The target is a copper(I)-binding protein from Gammaproteobacteria.

Target sequence: MKKHLQLASWLLLLVASFQLQAMDIQVKNPHVRAVPPGSQVTAAFMELHNHGSEKRALVDASSPVSAAVELHTHTEVDGVMQMRRVSQIELPAGGVARLEPGGLHLMLIDLHSGLNTDTQVEITLTLDDGSLIELNLPVKRVHGHQGGHQQDSHQHH

Starting minibinder sequence: MKEYIIRRLGNFLLVVDSKNPDKGKFYLRPYDSDDPSSYREVYAKRDSDGDYDIFMSKELFEFLKEFI

Every structure and every effect on binding described here is computed, and none has been measured.

## Trial 1: D53T/E66S/F67K

In the starting binder, Asp53 hydrogen-bonds to target Gln82, Glu66 makes a backbone hydrogen bond to target Arg33, and Phe67 grazes that same arginine. Replacing all three lowers predicted affinity, so the starting design remains the incumbent. The variant cannot be placed reliably on the target, which leaves the cause open.

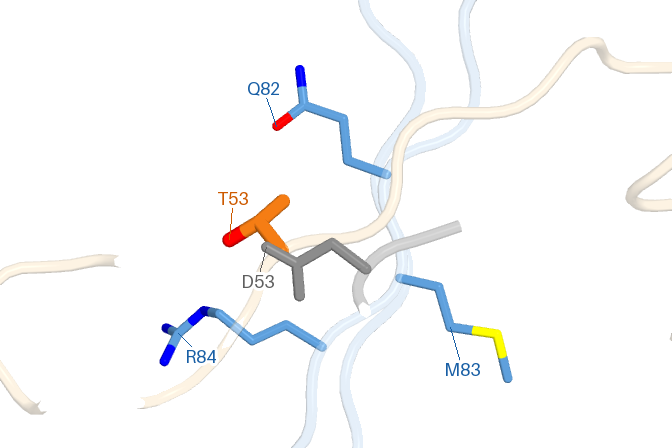
D53T near target Gln82, Met83 and Arg84, with the old side chain gray, the new one orange and target residues blue. Each close-up shows one of several predicted models, with close polar atoms joined by dashes; only those that persist from model to model count as bonds in the text.

## Trial 2: L9Y/M56Q

Binder Leu9 and Met56 both rest against target Met83, and Met56 also pairs its backbone with target Met81. The variant is a poorer predicted binder and is dropped. Its position is uncertain, but more polar side chains may be ill suited to covering a greasy methionine.

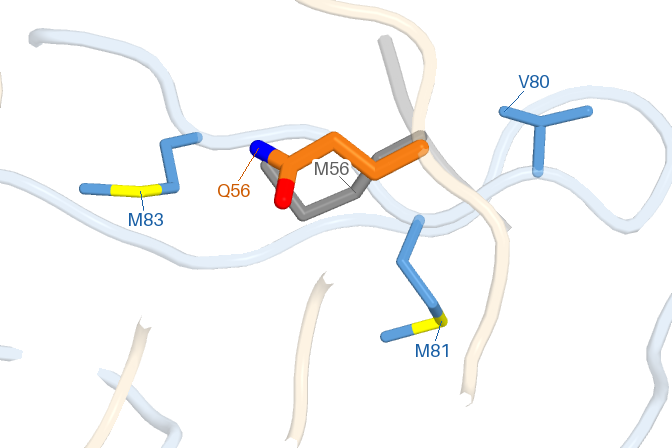
M56Q beside target Val80, Met81 and Met83.

## Trial 3: F67G

Phe67, in the binder's helix, only brushes target Arg33. With glycine there, predicted affinity is about the same, and the incumbent stays. No dependable structure of the complex emerges, though the result suggests that the ring contributes little.

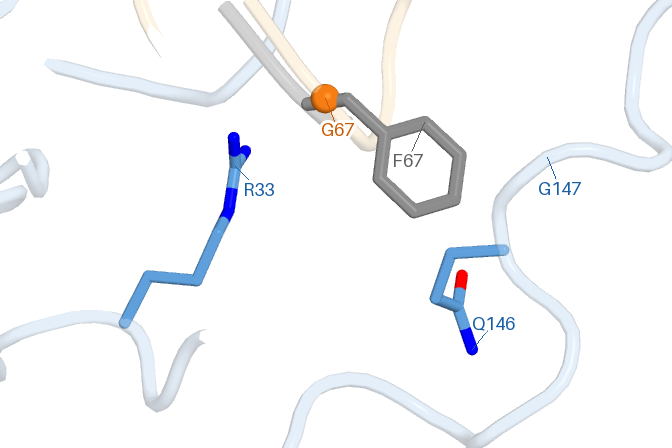
F67G near target Arg33, Gln146 and Gly147, with the variant laid onto the earlier pose.

## Trial 4: D53V/E62N/F67Y

Binder Asp53 hydrogen-bonds to target Gln82, while in the helix Glu62 skims target His149 and Gln150, and Phe67 skims target Arg33. Predicted binding is essentially unchanged, and the replacements are not kept. The new contacts are unresolved, but aspartate may be dispensable at position 53.

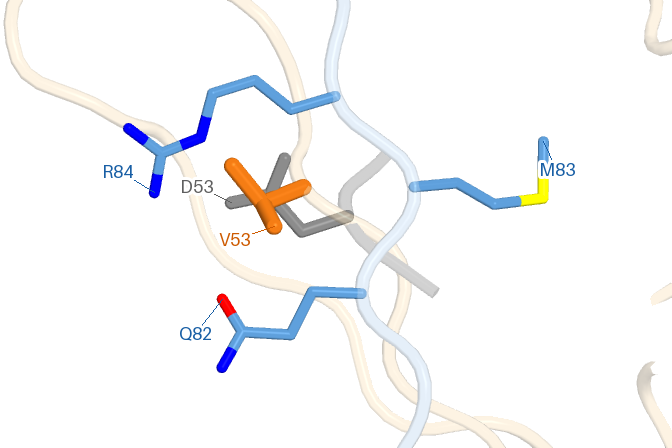
D53V beside target Gln82, Met83 and Arg84.

## Trial 5: I54Y/F55W/M56F

These binder residues run alongside a target strand: Ile54 and Met56 pair their backbones with its Met83 and Met81, and Phe55 covers its Val80 and Gln82. The modelled interface deteriorates. No reliable pose results, but three enlarged side chains could keep the strands from approaching closely enough to pair.

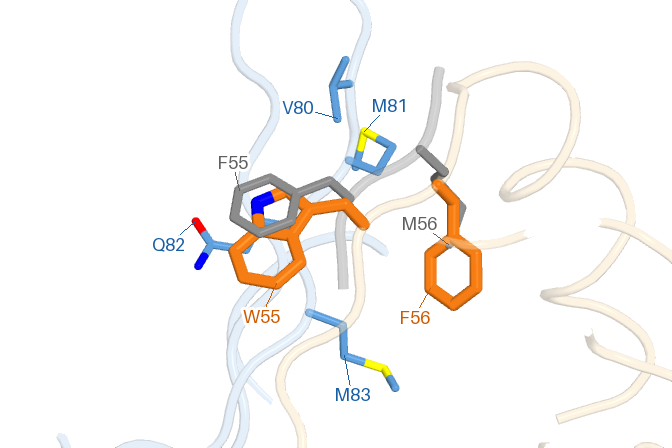
M56F and F55W along target Val80, Met81, Gln82 and Met83.

## Trial 6: F61E

From the binder's helix, Phe61 nestles among target His74, Met81, Met83 and Gly102. Glutamate here is predicted to weaken binding, and the incumbent stands. Although the variant's placement is uncertain, a charged group probably pays heavily for shedding water to lie against two methionines.

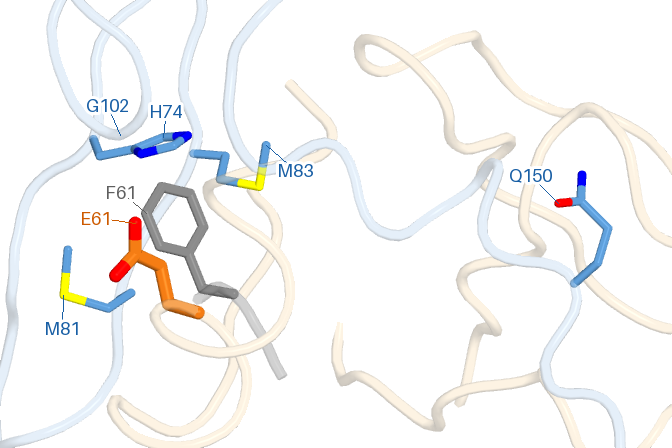
F61E among target His74, Met81, Met83 and Gly102.

## Trial 7: N11A/D53T

Binder Asn11, in a loop, hydrogen-bonds to target Ser39, as Asp53 does to target Gln82. The modelled interface improves, and this variant becomes the incumbent.

Ala11 grazes target Val41, and Thr53 lies against Gln82. Elsewhere, binder Glu66 settles against target Arg33, while binder Lys58 loses a backbone hydrogen bond with target Gly79. Threonine branches close to the backbone and favors strands, so it may steady the binder's pairing strand. It was also part of the poorer variant in trial 1, however, and neither replacement can be credited alone.

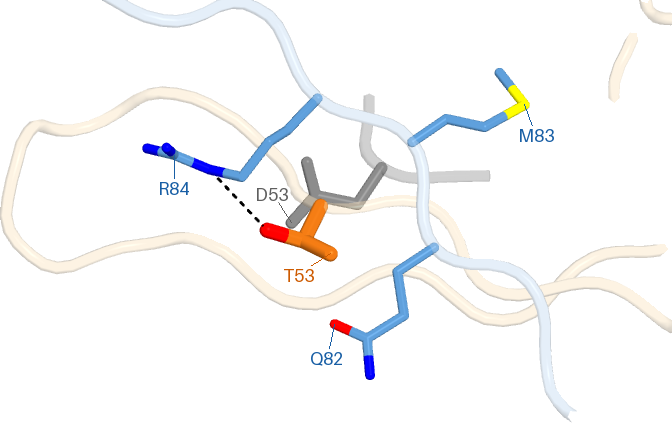
D53T next to target Gln82, Met83 and Arg84.

## Trial 8: L9V

In the incumbent, Leu9 on the first strand makes only glancing contact with target His72 and Met83. Predicted affinity is higher with valine, which is carried forward. Val9 sits against Met83, and binder Thr53 gains contact with target Arg84. A compact, strand-favoring hydrophobic residue may let the surfaces fit more closely, which the bulky tyrosine of trial 2 perhaps could not.

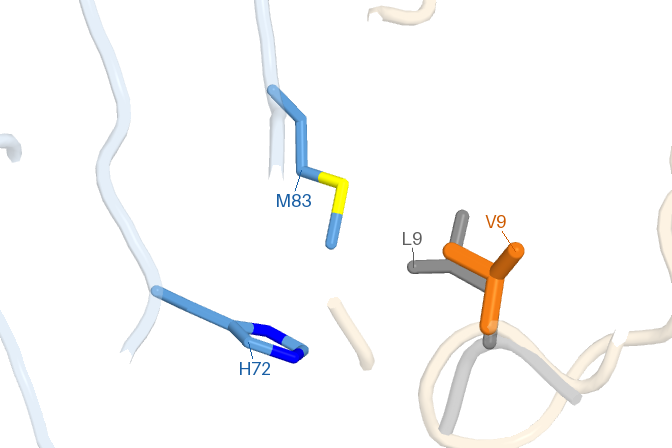
L9V beside target His72 and Met83.

## Trial 9: Y31I/L60D/E66K

Binder Tyr31, in a loop, leans on target Gln40. In the helix, Leu60 has no consistent partner, while Glu66 touches and hydrogen-bonds to both target Arg33 and His145. The variant is a far better predicted binder and takes over as the incumbent.

The binder shifts on the target. Ile31 contacts target Gln40 and Val41, Lys66 keeps only the packing against His145, and Asp60 still has no partner. Binder Arg8 trades a salt bridge with target Asp110 for one with Glu70, binder Phe12 meets target Met83, and binder Asp32 reaches target Ser39. Meanwhile, binder Val9 and Ala11 lose their packing against target Met83 and Val41, respectively. The gain probably reflects this broad reseating, which cannot be assigned to one replacement.

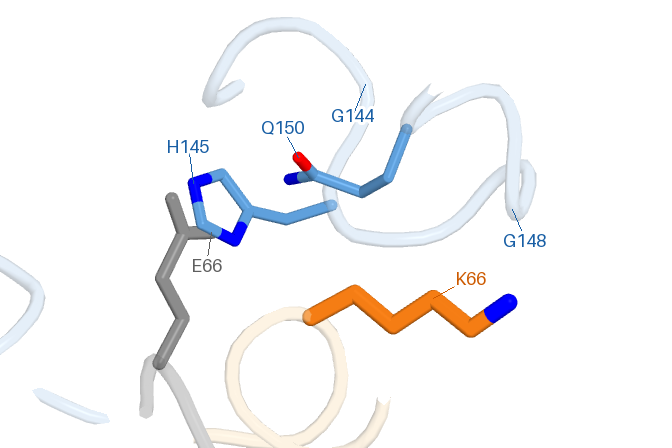
E66K near target Gly144, His145 and Gln150, with the old binder laid onto the new pose.

## Trial 10: T53W/F55Y

On the binder's pairing strand, Thr53 touches target Arg84, and Phe55 covers target Val80 and Gln82. Predicted affinity is far lower. Yet Trp53 reaches both Gln82 and Arg84, Tyr55 adds a hydrogen bond to Gln82, and binder Leu28 meets target Met83. These contacts do not explain the loss, a reminder that touching more of the target need not mean fitting it better.

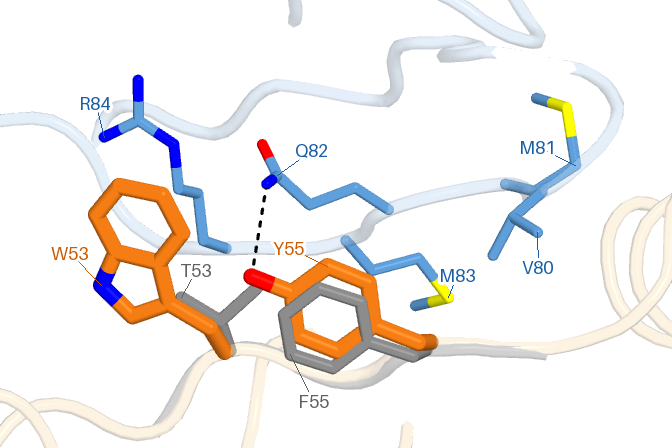
F55Y and T53W along the target from Val80 to Arg84.

## Trial 11: R8S/S37D/K66S

Binder Arg8 forms a salt bridge with target Glu70 and lies against target Ile109. Lys66 rests on target His145, and Ser37 has no lasting contact. The replacements are predicted to weaken binding greatly, and no trustworthy pose remains. Serine lacks the reach and charge of arginine or lysine, so losing those contacts is a plausible cause.

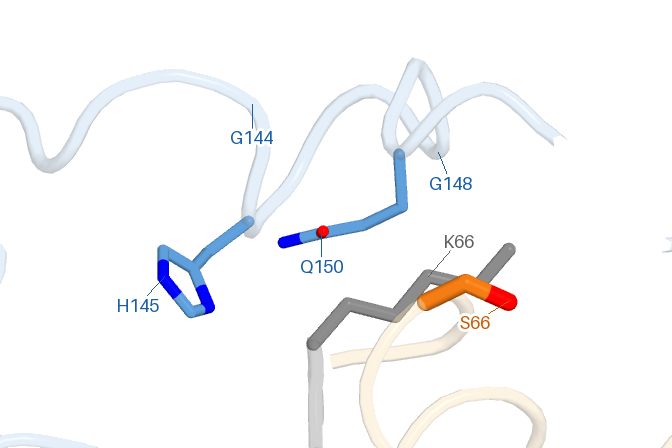
K66S near target Gly144, His145 and Gln150, with the variant laid onto the earlier pose.

## Trial 12: D32Y

Binder Asp32 tucks against target Ser39 and Gln40 and hydrogen-bonds to the backbone of Gln40 and Val41. With this single replacement, the modelled interface deteriorates sharply.

Tyr32 still touches Gln40 and finds a hydrogen bond to target Asp110. However, binder Ile31 comes away from Gln40 and Val41, and binder Ile68 loses its backbone hydrogen bond to target Arg33. A small carboxylate is well suited to accepting hydrogen bonds from backbone amides, whereas a large ring probably pries the loops apart.

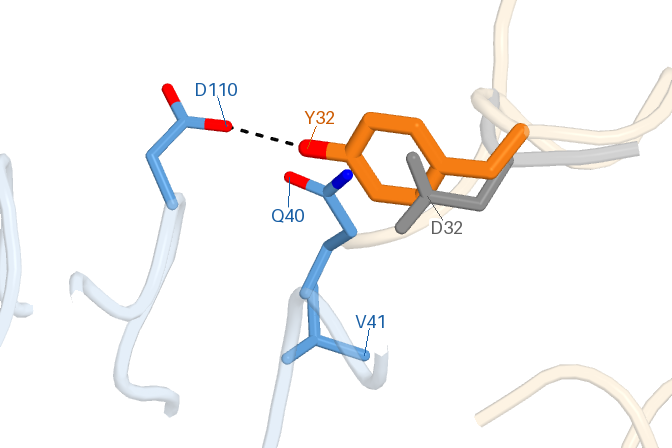
D32Y near target Gln40, Val41 and Asp110, with the old binder laid onto the new pose.

## Trial 13: A11I/F61Y

Binder Ala11 just reaches target Val41 and Met107, and Phe61 occupies the patch formed by target His74, Met81, Met83 and Gly102. The result is a much poorer predicted binder.

Ile11 makes fuller contact with Val41 and Met107, while Tyr61 hydrogen-bonds to His74 but leaves Gly102. Binder Asp32 loses its bond to the Val41 backbone, and binder Ile68 parts from target His105. Added bulk at either site may win local contacts by displacing more valuable ones.

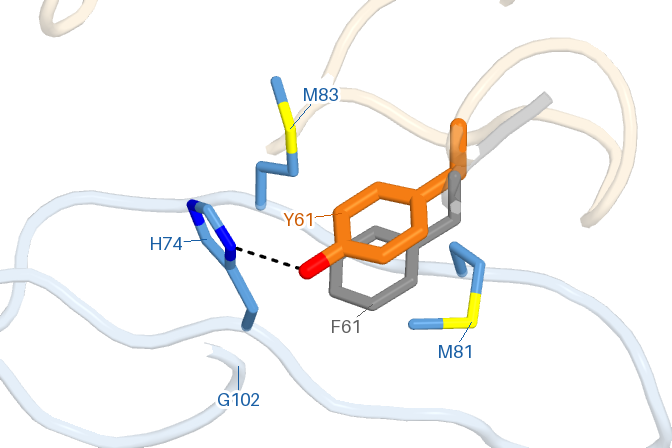
F61Y among target His74, Met81, Met83 and Gly102.

## Trial 14: G10Y/K58N/E59S

Binder Gly10 sits in a loop, lightly touching target Val41, His72, Met107 and Ile109. In the helix, Lys58 forms a salt bridge with target Glu76, and Glu59 has no regular partner. Predicted affinity falls steeply, and the complex cannot be modelled with confidence. Tyrosine may not fit where glycine did, and removing the lysine's charge may add to the cost.

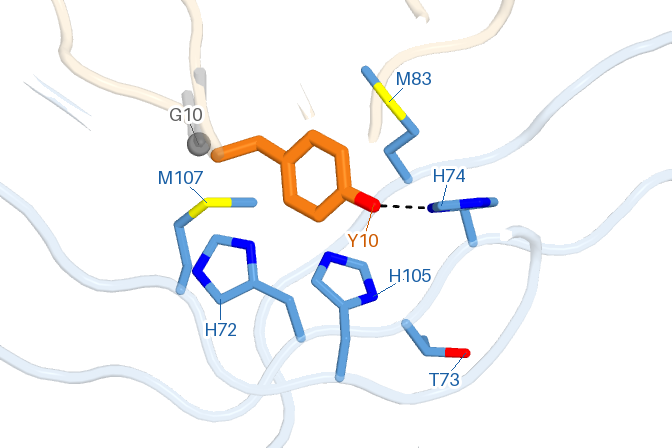
G10Y near target His72, His74, Met83, His105 and Met107.

## Trial 15: K58N/K65T

Of these two lysines in the binder's helix, Lys58 pairs with target Glu76, while Lys65 hardly reaches target Gly102. Replacing both is predicted to weaken binding severely.

Asn58 makes a backbone hydrogen bond with target Gly79 but no salt bridge, and Thr65 has no stable contact. Binder Ile68 also loses its hold on target Arg33, His74 and His105. Both the missing charge pair and the loosened chain end are likely contributors.

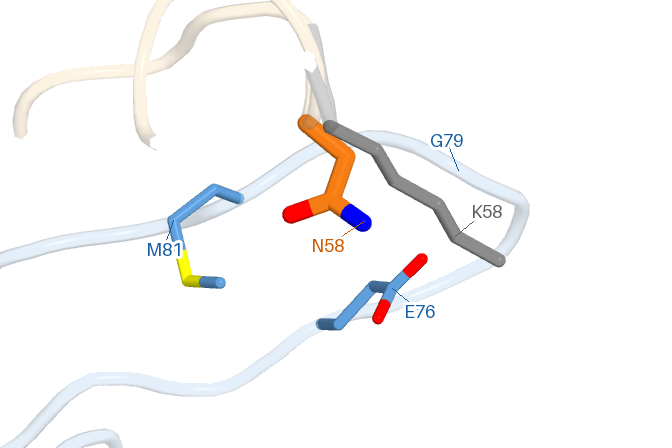
K58N beside target Glu76, Gly79 and Met81.

## Trial 16: F55Y/F61L/K65R

Binder Phe55 covers target Val80 and Gln82, Phe61 fills the patch around target Met81 and Met83, and Lys65 skims target Gly102. The modelled interface deteriorates greatly.

Tyr55 and Arg65 keep their predecessors' contacts. Leu61 retains the methionines but no longer reaches target His74 or Gly102, and binder Ile68 slips off target His74 and His105. Leucine may be too small to span the patch, although Tyr55, also present in trial 10, could share the blame.

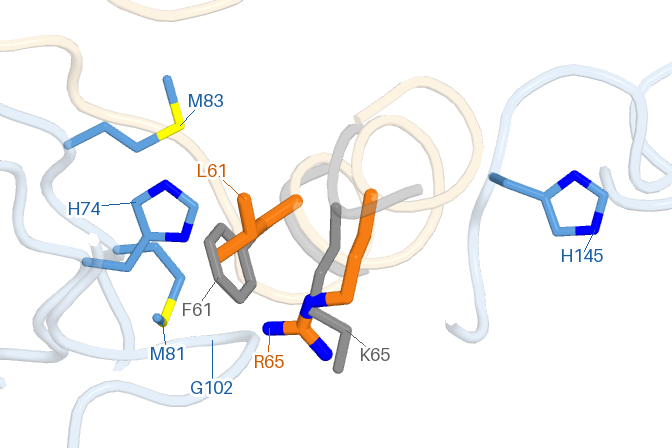
F61L and K65R near target His74, Met81, Met83, Gly102 and His145.

## Trial 17: I31N/I68T

Binder Ile31 lies against target Gln40 and Val41. The terminal Ile68 contacts target His74 and His105 and makes a backbone hydrogen bond to target Arg33. Predicted affinity is much lower. With no reliable pose to inspect, one can only infer that smaller, more polar side chains give up useful nonpolar packing at one or both sites.

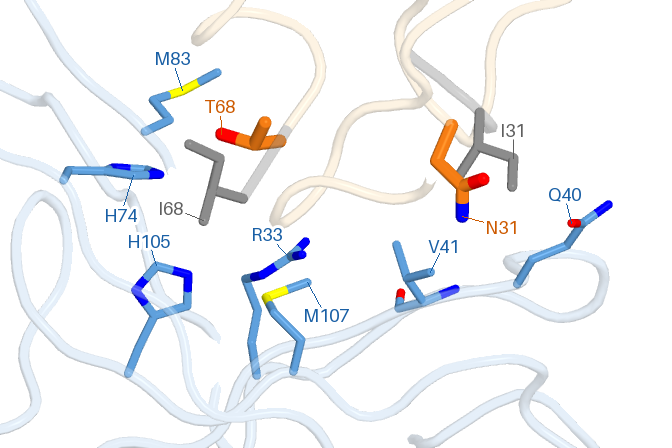
I68T and I31N with target Arg33, Gln40, Val41, His74 and His105.

## Trial 18: D32T/R40K/K65L

Binder Asp32 grips the target from Ser39 to Val41, binder Arg40 has no persistent contact, and Lys65 grazes target Gly102. This is a far poorer predicted binder.

None of the new residues engages the target consistently. Binder Asp51 gains a salt bridge with target Arg85, but binder Ile68 leaves target His74 and His105. Given trial 12, the loss of Asp32's hydrogen bonds is the likeliest cause.

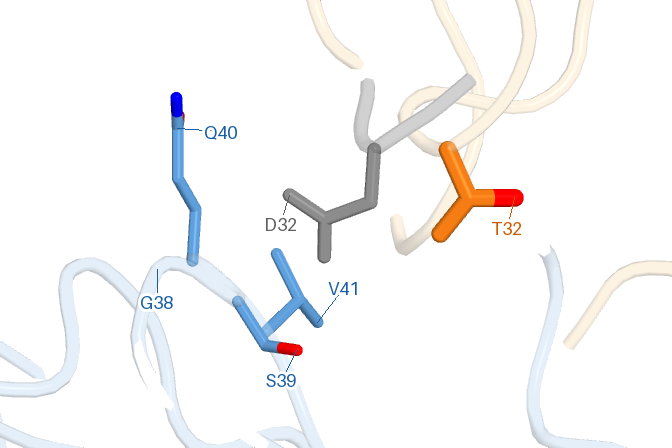
D32T beside target Gly38, Ser39, Gln40 and Val41.

## Trial 19: T53Q/F61M

Binder Thr53 rests on target Arg84, and Phe61 on target His74, Met81, Met83 and Gly102. The pair of replacements is predicted to weaken binding greatly, so the incumbent stays. The variant's pose is unresolved, but flexible side chains may be poor substitutes for a branched strand residue and a rigid, flat ring.

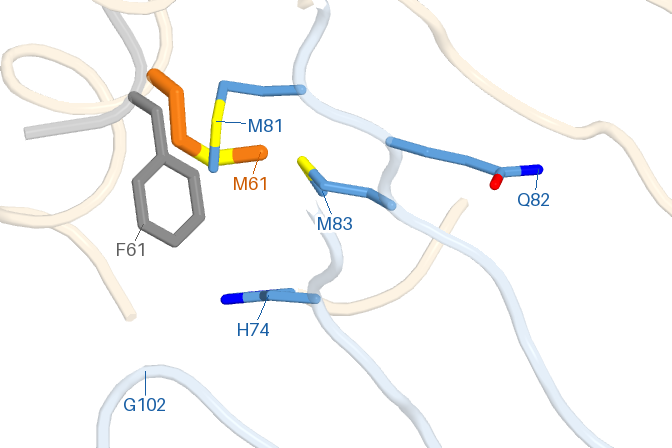
F61M among target His74, Met81, Met83 and Gly102.

## What the predictions favor

The best design is the one from trial 9, which carries L9V/N11A/Y31I/D53T/L60D/E66K. It is a far better predicted binder than the starting design, and its interface is modelled with confidence.

Final sequence: MKEYIIRRVGAFLLVVDSKNPDKGKFYLRPIDSDDPSSYREVYAKRDSDGDYTIFMSKEDFEFLKKFI

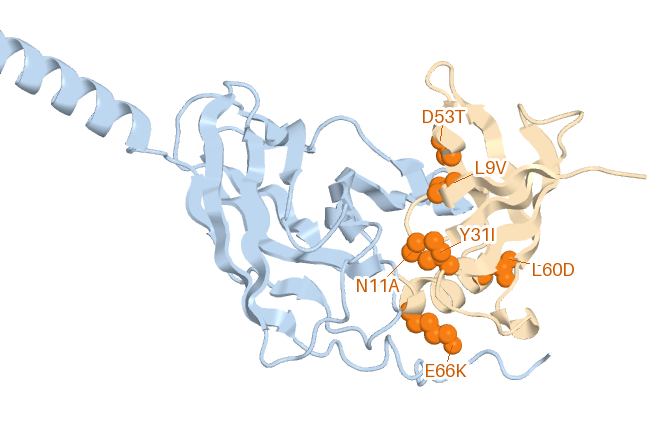
The final complex, with the target pale blue, the binder pale orange and side chains that differ from the start as orange spheres.

The predictions favor a binder strand that pairs with the backbone of target Met81 and Met83, here through Met56 and Ile54, with Phe55 and a compact Thr53 alongside. Target Met83 is surrounded by hydrophobic binder residues: Phe12, Ile54, Met56 and Phe61. Phenylalanine appears best at position 61, since variants with glutamate, tyrosine, leucine or methionine all fare worse, though only glutamate is tested alone.

Around this center, the favored binder has Asp32 bonding to the backbone of target Gln40 and Val41, nonpolar Ile31 beside it, and Ile68 against target His74 and His105. Its positive Arg8 and Lys58 meet target Glu70 and Glu76, and its Lys66 lies on target His145. Single replacements support aspartate over tyrosine at position 32 and, before the pose shifts, valine over leucine at position 9. Most other preferences rest on combined replacements and are less certain.

The predictions argue against enlarging side chains on the pairing strand or in the close-fitting loops, burying charge against the target's methionines, and removing the binder's salt-bridging residues.